The nanobody in this study covered a surface built mostly from strands, where an exposed tyrosine, phenylalanines, valines and an isoleucine lay between charged and polar residues. That surface belonged to the target, a DUF7265 domain-containing protein from Ermolyevavirinae.

Target sequence, possibly one domain of the full protein: MAYQIFSSDKKGIGEIIELPISPEYAHCFAGVRYFDSNDAQIIPSAGSVNIMAKHLTNNNYDEVVNADLDATEAGAEAEWGGNVTAVKVTPSSLAGTDLATYQLVVVQNLS

Starting nanobody: EVQLVESGGGVVQPGGSLRLSCAASGFTFSNYIMEWVRQAPGKGPEWVSSILGSFRIKLYADSVKGRFTISRDNSKNTLYLQMNSLRPEDTALYYCARGDIDGTYTTPDDFDYSSQGTLVTVSS

A model of the two together, with the target as the first chain:
Amino acid sequence: MAYQIFSSDKKGIGEIIELPISPEYAHCFAGVRYFDSNDAQIIPSAGSVNIMAKHLTNNNYDEVVNADLDATEAGAEAEWGGNVTAVKVTPSSLAGTDLATYQLVVVQNLS
Amino acid sequence: EVQLVESGGGVVQPGGSLRLSCAASGFTFSNYIMEWVRQAPGKGPEWVSSILGSFRIKLYADSVKGRFTISRDNSKNTLYLQMNSLRPEDTALYYCARGDIDGTYTTPDDFDYSSQGTLVTVSS
Repeated sequence: MAYQIFSSDKKGIGEIIELPISPEYAHCFAGVRYFDSNDAQIIPSAGSVNIMAKHLTNNNYDEVVNADLDATEAGAEAEWGGNVTAVKVTPSSLAGTDLATYQLVVVQNLS
Repeated sequence: EVQLVESGGGVVQPGGSLRLSCAASGFTFSNYIMEWVRQAPGKGPEWVSSILGSFRIKLYADSVKGRFTISRDNSKNTLYLQMNSLRPEDTALYYCARGDIDGTYTTPDDFDYSSQGTLVTVSS
């Protein structure tokens, strides 16, 4: 298996996303996609998201990754190595014309 | 209909470089994960690299990390593979493939191949 992709449900722009993932020792990436009310992908005009991952052996976030991503930057991503059980996104001041929802995507490079 | 056409293969000495291209048509290129797969003589297909559509996430097999670079130009519907520090074991027929729509749960089990591929031969 070369890689795995995990995608969250879409959530409202004020909601925290928490996405369980398979605990593989891997080089991992995370990014966020944003959508208007018609489910079309858009780029927000303002705001950021914080991405953290929960280490396999403890219950605290922020020991593996703690990254702020600018929501106005298309393709912004966080990355880390190691074994985690979940990834969390905390939105901050997200704004945009008809911005409605957002989605977390996590990629594990297993090879 | 989906079409993928590879080019840029050839014969090169060990340590050399090649740049492969894959021209895509018949689908919304930017929405899809795009991949490179190779098949050496007498062997099964081997996944080489993938690039996500919505993100600049690039994934590589251990055998090519640090030597190969995947990229895409969505304005030209074109996928690229820059291959540096080539070795004889990189000799293979290289295919580009369309993966799943970016942002769905997936593993790299399904893909569309070009019927031809582009041959890379690394020899003295």

Every structure and every effect described here was computed rather than measured. Numbering runs sequentially along each chain and follows no antibody scheme.

At the start, the binder's second complementarity-determining region (CDR2) and its neighbours covered target F29, G31, V32, R33, V105 and V107. Binder framework residues E35 and W47 met target Y3, while CDR3 reached the target's N-terminal segment, from M1 to S7. Each trial altered the best design so far and was compared with it, and substitutions were carried forward only when the variant improved on it.

## Trial 1: L59→H

Binder L59, in the strand after CDR2, rested against target Y3, F29, V107 and N109. Replacing it with histidine was predicted to be very harmful. The model could not place the variant reliably, so there were no new contacts to interpret, but a polar ring probably suited this largely hydrophobic patch poorly.

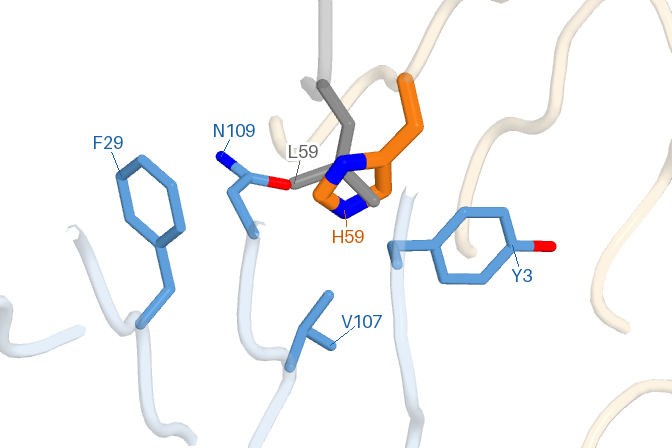
L59→H beside target Y3, F29, V107 and N109, with the old side chain in gray, the new one in orange and target residues in blue. In every panel, a dashed line is a polar contact in that particular model; some don't hold up in repeat predictions, and the text doesn't count them.

## Trial 2: L59→Y

The same leucine, lying against target Y3, F29, V107 and N109, became tyrosine. This variant underperformed the starting design in silico, and its position on the target was also uncertain. Together, the two results suggested that a branched aliphatic side chain fitted here better than a flat ring bearing polar atoms.

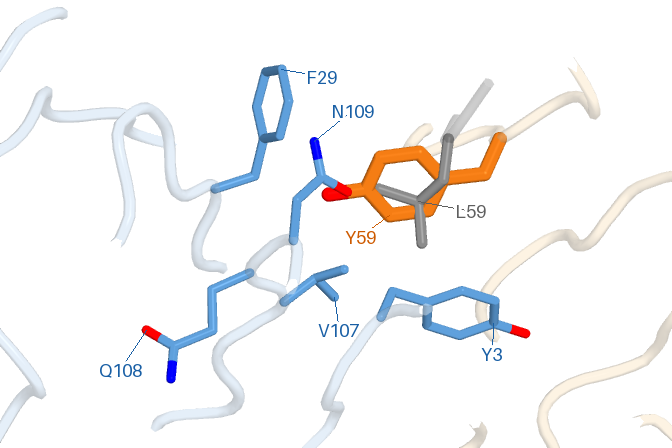
L59→Y with target Y3, F29, V107, Q108 and N109.

## Trial 3: T104→P

In the binder's CDR3, T104 only grazed target I5 and S7. With proline there, the nanobody was far more likely to bind, by the model, and it became the best design so far.

P104 formed a backbone-to-backbone hydrogen bond with target S7. Farther away, binder N31 gained hydrogen bonds to target R33 and Q41, and binder R56 gained a salt bridge to target E73. In exchange, binder I57 lost its backbone hydrogen bond to target E77, and binder L59 its packing against target V107. Proline restricts backbone rotation, so it may have held CDR3 in a shape suited to pairing with the target strand.

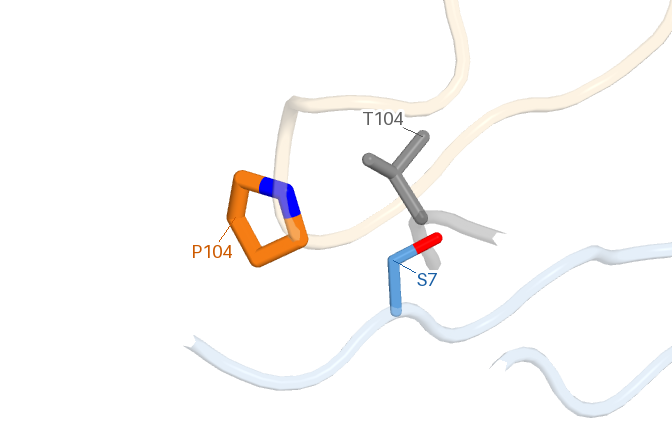
T104→P beside target S7, with the old binder laid onto the new pose.

## Trial 4: L52→I

Binder L52 in CDR2, which brushed target V107, was exchanged for its isomer isoleucine. The substitution was predicted to be harmless but brought no clear gain, and it was not kept. I52 lay in light contact with target I5 and V107, consistent with a loosely packed spot that accepted either shape.

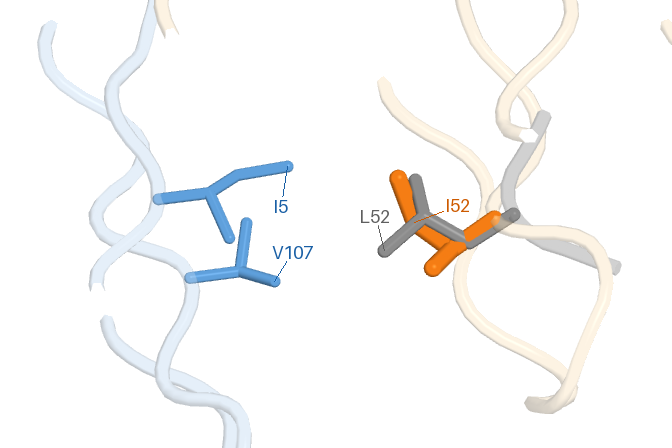
L52→I with target I5 and V107.

## Trial 5: F55→Y

This substitution added a hydroxyl to binder F55, whose ring lay over target G31, V32 and V105. By the model, the variant was less likely to bind. Y55 held no consistent contact, and although binder L52 now packed against target V107, binder S54 lost its packing against target R33. Glycine leaves backbone exposed for a ring to lie on, and that snug site may have had no room or partner for a hydroxyl.

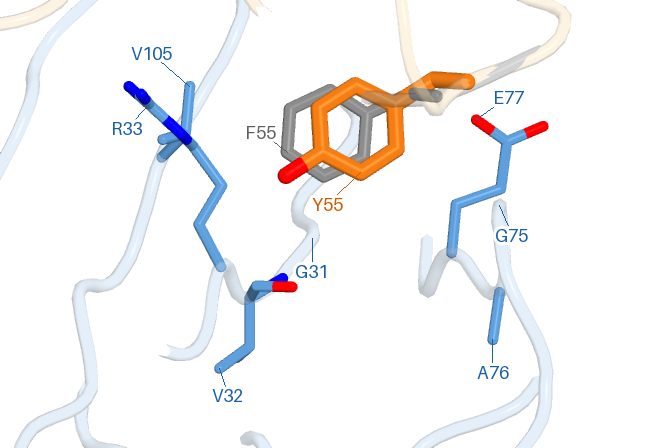
F55→Y with target residues including G31, V32, R33 and V105.

## Trial 6: N31→Y

Binder N31 in CDR1 made a backbone hydrogen bond to target R33 and also hydrogen-bonded to target Q41. Tyrosine in its place was predicted to be harmful. Y31 merely skimmed Q41, and the bonds from binder P104 to target S7 and from binder Y105 to target Q4 disappeared. This polar edge seemed better served by a small amide than by a bulky ring.

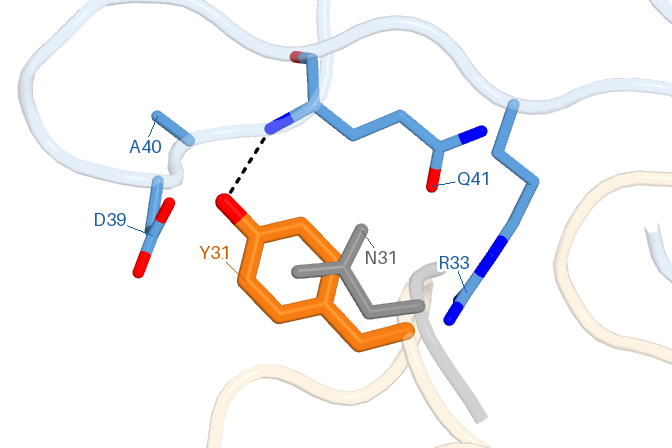
N31→Y with target R33, D39, A40 and Q41.

## Trial 7: S50→W/I57→F/I101→R

Three binder side chains were enlarged. S50 had hydrogen-bonded to and packed against target Y3, and I57 had touched target F29, E77 and V107. I101 in CDR3 had nestled among target I5, R33 and V105, with a backbone hydrogen bond to S7.

The combination underperformed badly in silico and gave no dependable complex. The new rings may have crowded the interface, or the arginine may have been repelled by target R33, but the effects could not be separated.

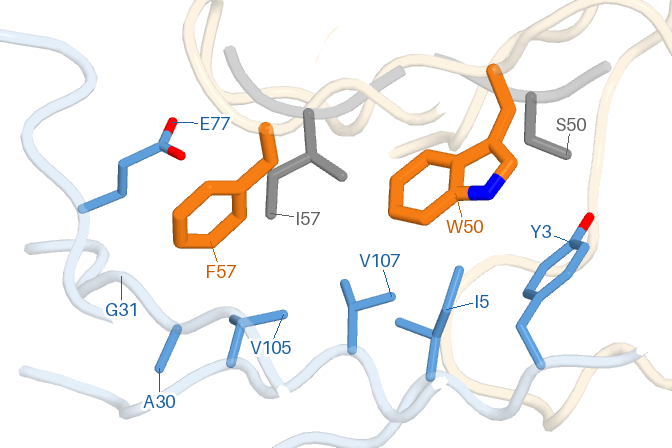
S50→W and I57→F with target residues including Y3, I5, E77 and V107.

## Trial 8: F55→S/L59→M/D102→Y

Before these substitutions, binder F55 covered target G31, V32 and V105, binder L59 met target Y3 and N109, and binder D102 formed a salt bridge with target R33. The model rated the variant far less likely to bind and left its placement unresolved. Removing both a packed ring and a complementary charge was a plausible cause, while the effect of methionine remained unknown.

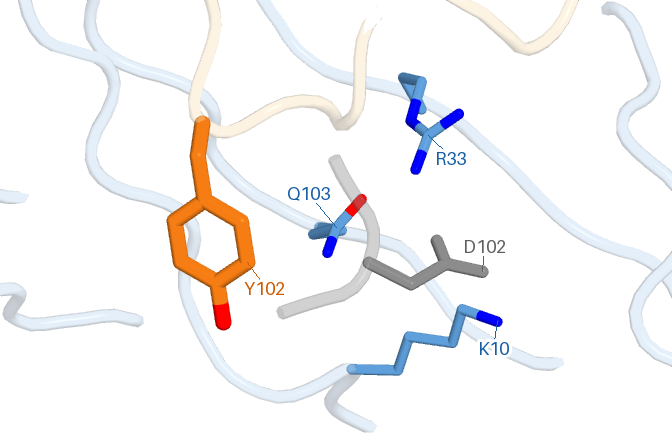
D102→Y with target K10, R33 and Q103, the variant laid onto the earlier design's pose.

## Trial 9: S54→Q/F55→H/I101→Y

These binder positions clustered near target R33. S54 leaned on it and hydrogen-bonded to target Q41, F55 lay over target G31, V32 and V105, and I101 contacted target I5, S7, R33 and V105. Changing all three was predicted to be very harmful, and no trustworthy arrangement emerged. Extra polarity at 55 or extra bulk at 54 and 101 could have disturbed the packing.

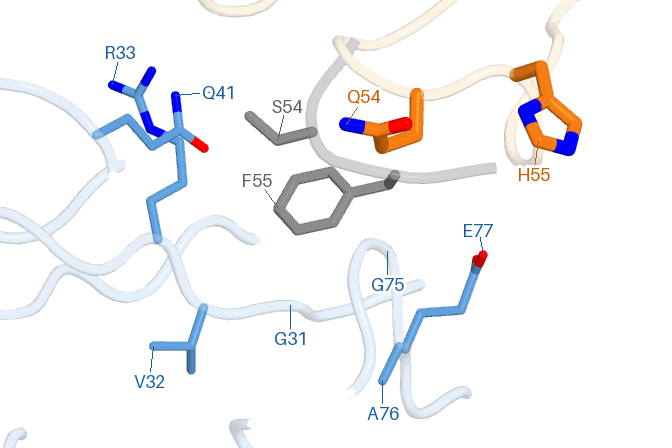
S54→Q and F55→H near target G31, V32, R33 and Q41, the variant laid onto the earlier design's pose.

## Trial 10: L59→H/D102→K

Histidine replaced the binder leucine beside target Y3 and N109, and lysine replaced the aspartate paired with target R33. In silico, the pair underperformed by a wide margin, without a credible bound structure. L59→H had already been damaging alone in the starting design, and a positive charge facing R33 may have added to the cost.

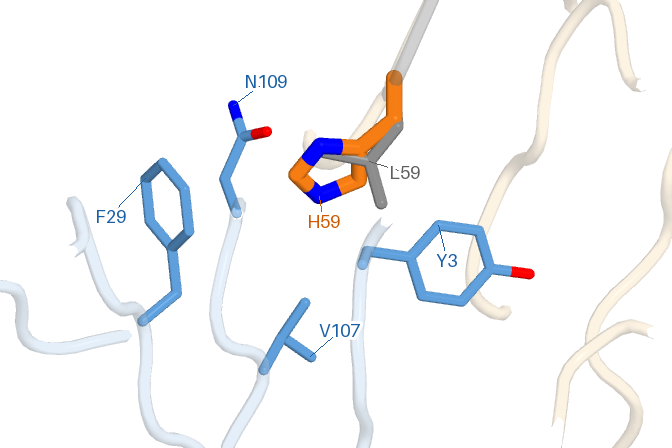
L59→H with target Y3, F29, V107 and N109, the variant laid onto the earlier design's pose.

## Trial 11: F55→L

The binder's ring over target G31, V32 and V105 gave way to a smaller hydrophobic side chain. Binding became less likely, by the model. L55 still reached G31 and V105 but not V32, and packing was also lost between binder S54 and target R33 and between binder I101 and target I5. The site apparently needed phenylalanine's broad, flat face as well as its hydrophobicity.

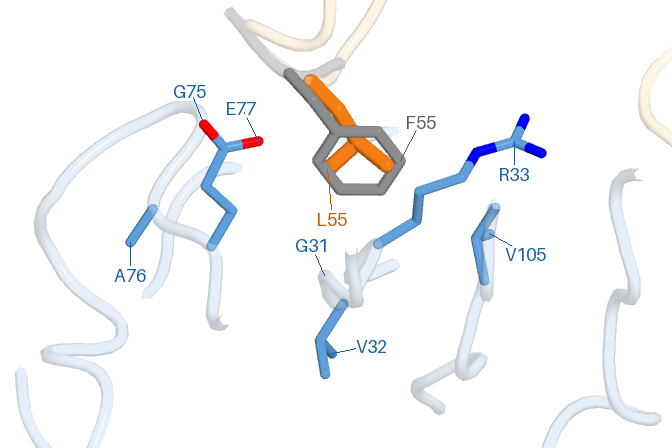
F55→L with target residues including G31, V32, R33 and V105.

## Trial 12: I57→L/I101→Q/T106→H

Binder I57 had rested on target F29, E77 and V107, and binder I101 on target I5, R33 and V105, while binder T106 had paired its backbone with that of target I5. The three substitutions were predicted to be strongly harmful. With no reliable complex, contacts could not explain the result, though a polar glutamine between I5 and V105 was one suspect.

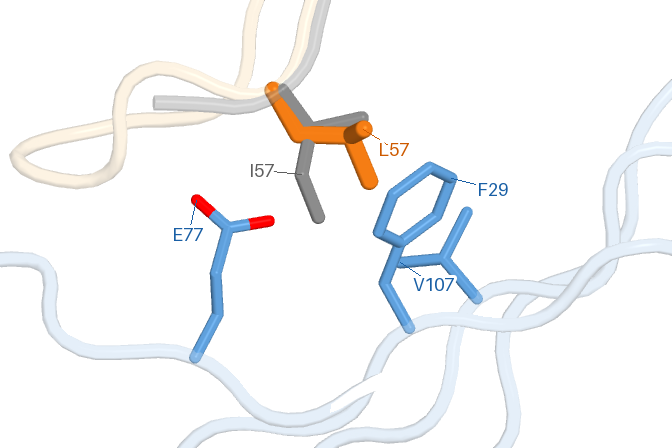
I57→L with target F29, E77 and V107, the variant laid onto the earlier design's pose.

## Trial 13: Y105→F/P108→L

In CDR3, binder Y105 packed against target Q4 and F6 and hydrogen-bonded to Q4, while binder P108 sat against target Y3. The double variant greatly underperformed in silico. Neither new residue kept a consistent contact, and the backbone bonds from binder P104 and T106 to target S7 and I5 vanished, although binder I33 gained packing against I5. The hydroxyl, the proline or both may have kept the loop aligned with the target strand.

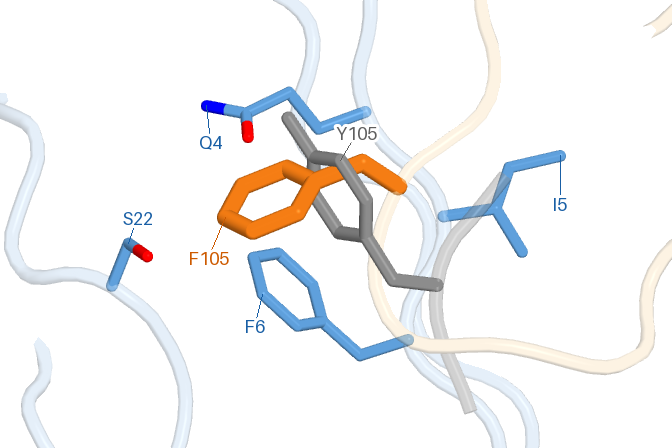
Y105→F with target Q4, I5, F6 and S22.

## Trial 14: N31→Y/I57→W/P104→Q

This trial altered every CDR. Binder N31 had bonded to target R33 and Q41, binder I57 had touched target F29, E77 and V107, and binder P104 had paired with the backbone of target S7. By the model, the result was much less likely to bind, and its orientation was undetermined. It included a substitution that had been unfavorable alone and removed a favorable proline, so the tryptophan could not be judged.

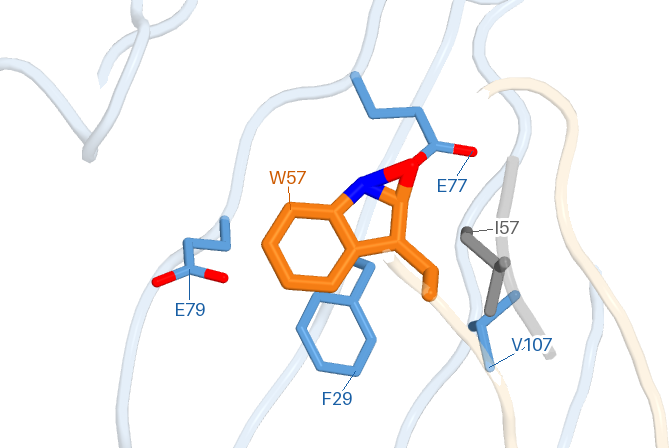
I57→W with target F29, E77, E79 and V107.

## Trial 15: S54→N/I101→V

Binder S54, in contact with target R33 and Q41, grew into an amide, while binder I101, against target I5, R33 and V105, was shortened by one carbon. The pair was predicted to be harmful. The binder shifted, leaving N54 in glancing contact with target Q41, I42, I43 and G75. V101 retained the backbone hydrogen bond to target S7 but lost the packing. Valine may have been too short, though either substitution could have caused the shift.

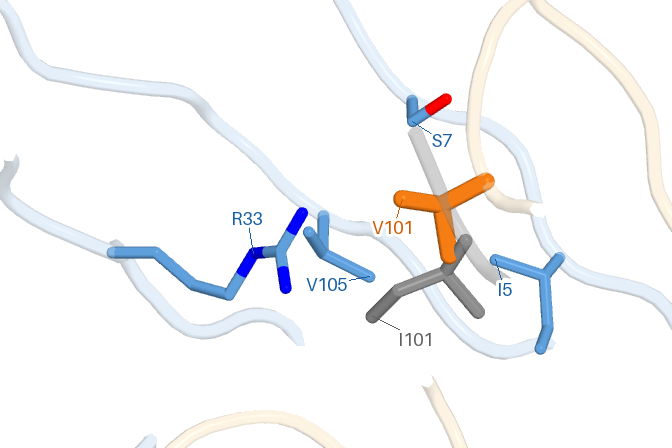
I101→V with target I5, S7, R33 and V105.

## Trial 16: R56→E/G103→P/P104→G

Binder R56 had formed a salt bridge with target E73 and a hydrogen bond to the backbone of target A74. Binder G103 had brushed target S7, whose backbone paired with P104. Reversing the charge and moving the proline one place earlier made the design underperform severely in silico.

E56 only skirted target G75 and E77, P103 lightly met target S7, S8 and Q103, and G104 kept the backbone bond. An acid near target E73 and E77 was probably unfavorable, and glycine may have loosened CDR3, but neither effect was isolated.

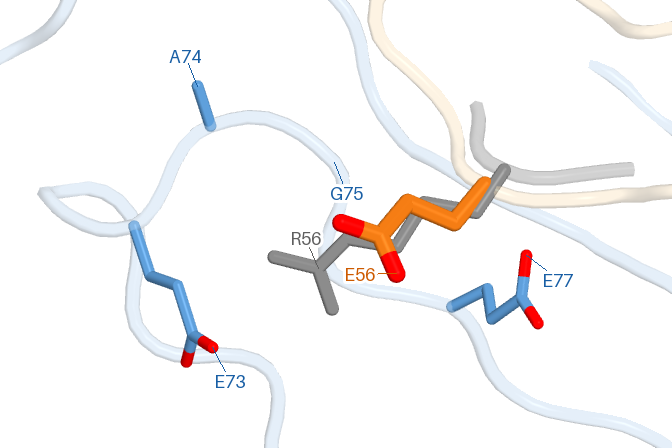
R56→E with target E73, A74, G75 and E77.

## Trial 17: I101→V/P108→S

Valine replaced binder I101, which packed among target I5, R33 and V105, and serine replaced binder P108 beside target Y3. The model judged this variant less likely to bind. S108 packed against target A2 and Y3 and hydrogen-bonded to their backbone, but V101 scarcely reached target S7 and R33. Binder N31 also lost its bonds to target R33 and Q41, and binder D102 lost its salt bridge. The new bonds apparently did not make up for the losses around R33.

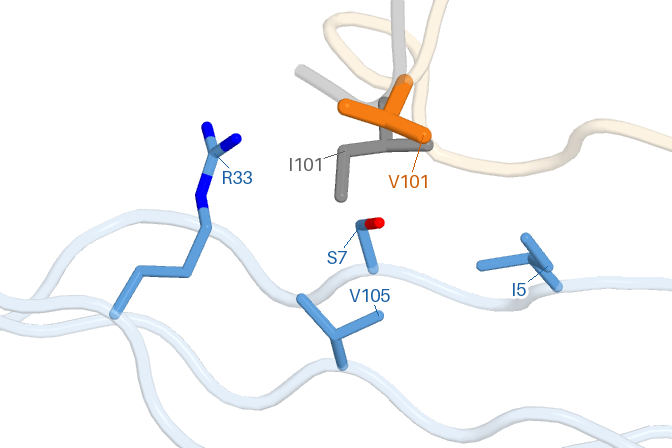
I101→V beside target I5, S7, R33 and V105.

## Trial 18: L52→I/G103→P/T106→Y

Binder L52 and G103 had been in light contact with target V107 and S7, respectively, and binder T106 had shared a backbone hydrogen bond with target I5. This combination outperformed the best design so far in silico, and all three substitutions joined T104→P.

I52 packed against target I5, and P103 against target S7 and S8. Y106 preserved the backbone bond while laying its side chain against target Y3 and I5. Fuller packing along the strand, perhaps with a stiffer loop, was the likely reason. No single substitution could be credited, although L52→I alone had made little difference.

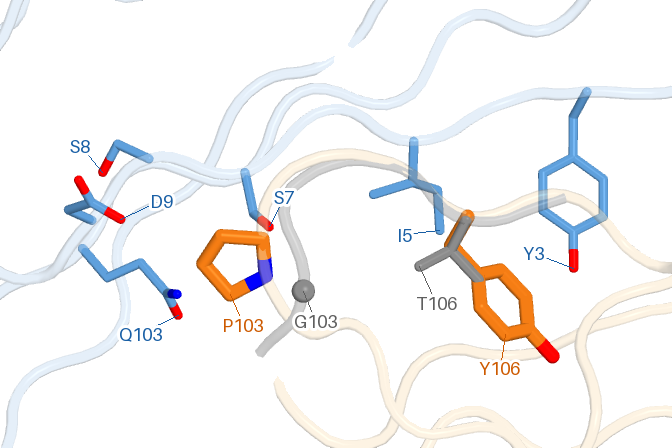
G103→P and T106→Y with target Y3, I5, S7, S8, D9 and Q103.

## Trial 19: F29→I/T107→E

The binder's own F29, in CDR1, had no consistent contact with the target, while binder T107 touched target M1. The two substitutions were predicted to be helpful and were kept.

I29 likewise stayed off the target, and E107 still met M1. Elsewhere, binder I52 gained packing against target V107, binder F55 reached target G75, and binder I101 gained a backbone hydrogen bond to target R33. Binder N31 and S54 lost their hydrogen bonds to target Q41, and S54 its packing against R33. Contacts at the substituted positions did not explain the gain, which may have been indirect.

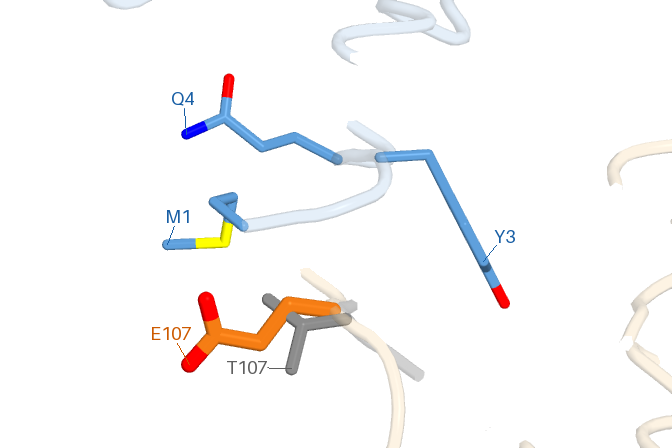
T107→E with target M1, Y3 and Q4.

## The best design and what the predictions favored

The design from trial 19 was the best overall. It carried F29→I/L52→I/G103→P/T104→P/T106→Y/T107→E and was far more likely to bind than the starting nanobody, by the model, with a confidently predicted interface.

Its sequence: EVQLVESGGGVVQPGGSLRLSCAASGFTISNYIMEWVRQAPGKGPEWVSSIIGSFRIKLYADSVKGRFTISRDNSKNTLYLQMNSLRPEDTALYYCARGDIDPPYYEPDDFDYSSQGTLVTVSS

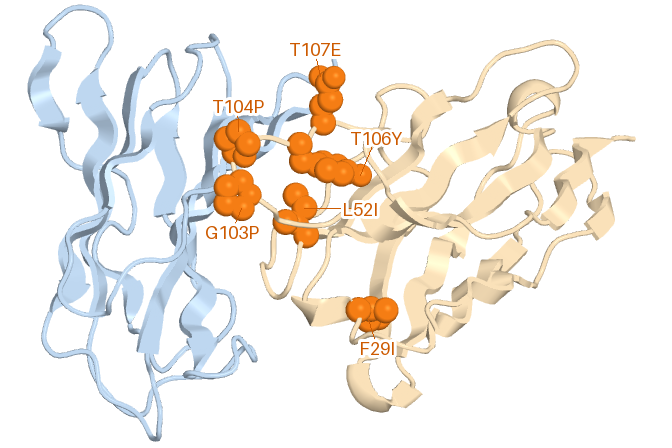
The whole final complex, with the target in pale blue, the binder in pale orange and side chains that differ from the start as orange spheres.

The predictions favored a CDR3 that followed the target's N-terminal strand, with binder positions 104 and 106 pairing backbone to backbone with target S7 and I5. Proline at 104 was the only substitution shown to help on its own. Around it, the best design used P103, Y105, Y106 and P108 to cover the stretch from target Y3 to S8, while binder E35, W47 and the small S50 also held Y3.

On the neighbouring strands, the predictions favored closely fitted hydrophobic side chains in the binder: phenylalanine at 55 over target G31, leucine at 59 beside target Y3, and leucine or isoleucine at 52. The polar rim suited a small amide at binder position 31. Isoleucines at 57 and 101, an arginine at 56 facing target E73 and an aspartate at 102 near target R33 also looked worth preserving, though they were changed only in combinations and the final interface lacked the D102 salt bridge.

The predictions disfavored polar rings at binder position 59, a hydroxylated or smaller side chain at 55, and tyrosine at 31. With less certainty, they also argued against reversing the charges at 56 and 102, changing the size or polarity of I101, and giving up Y105 and P108 together.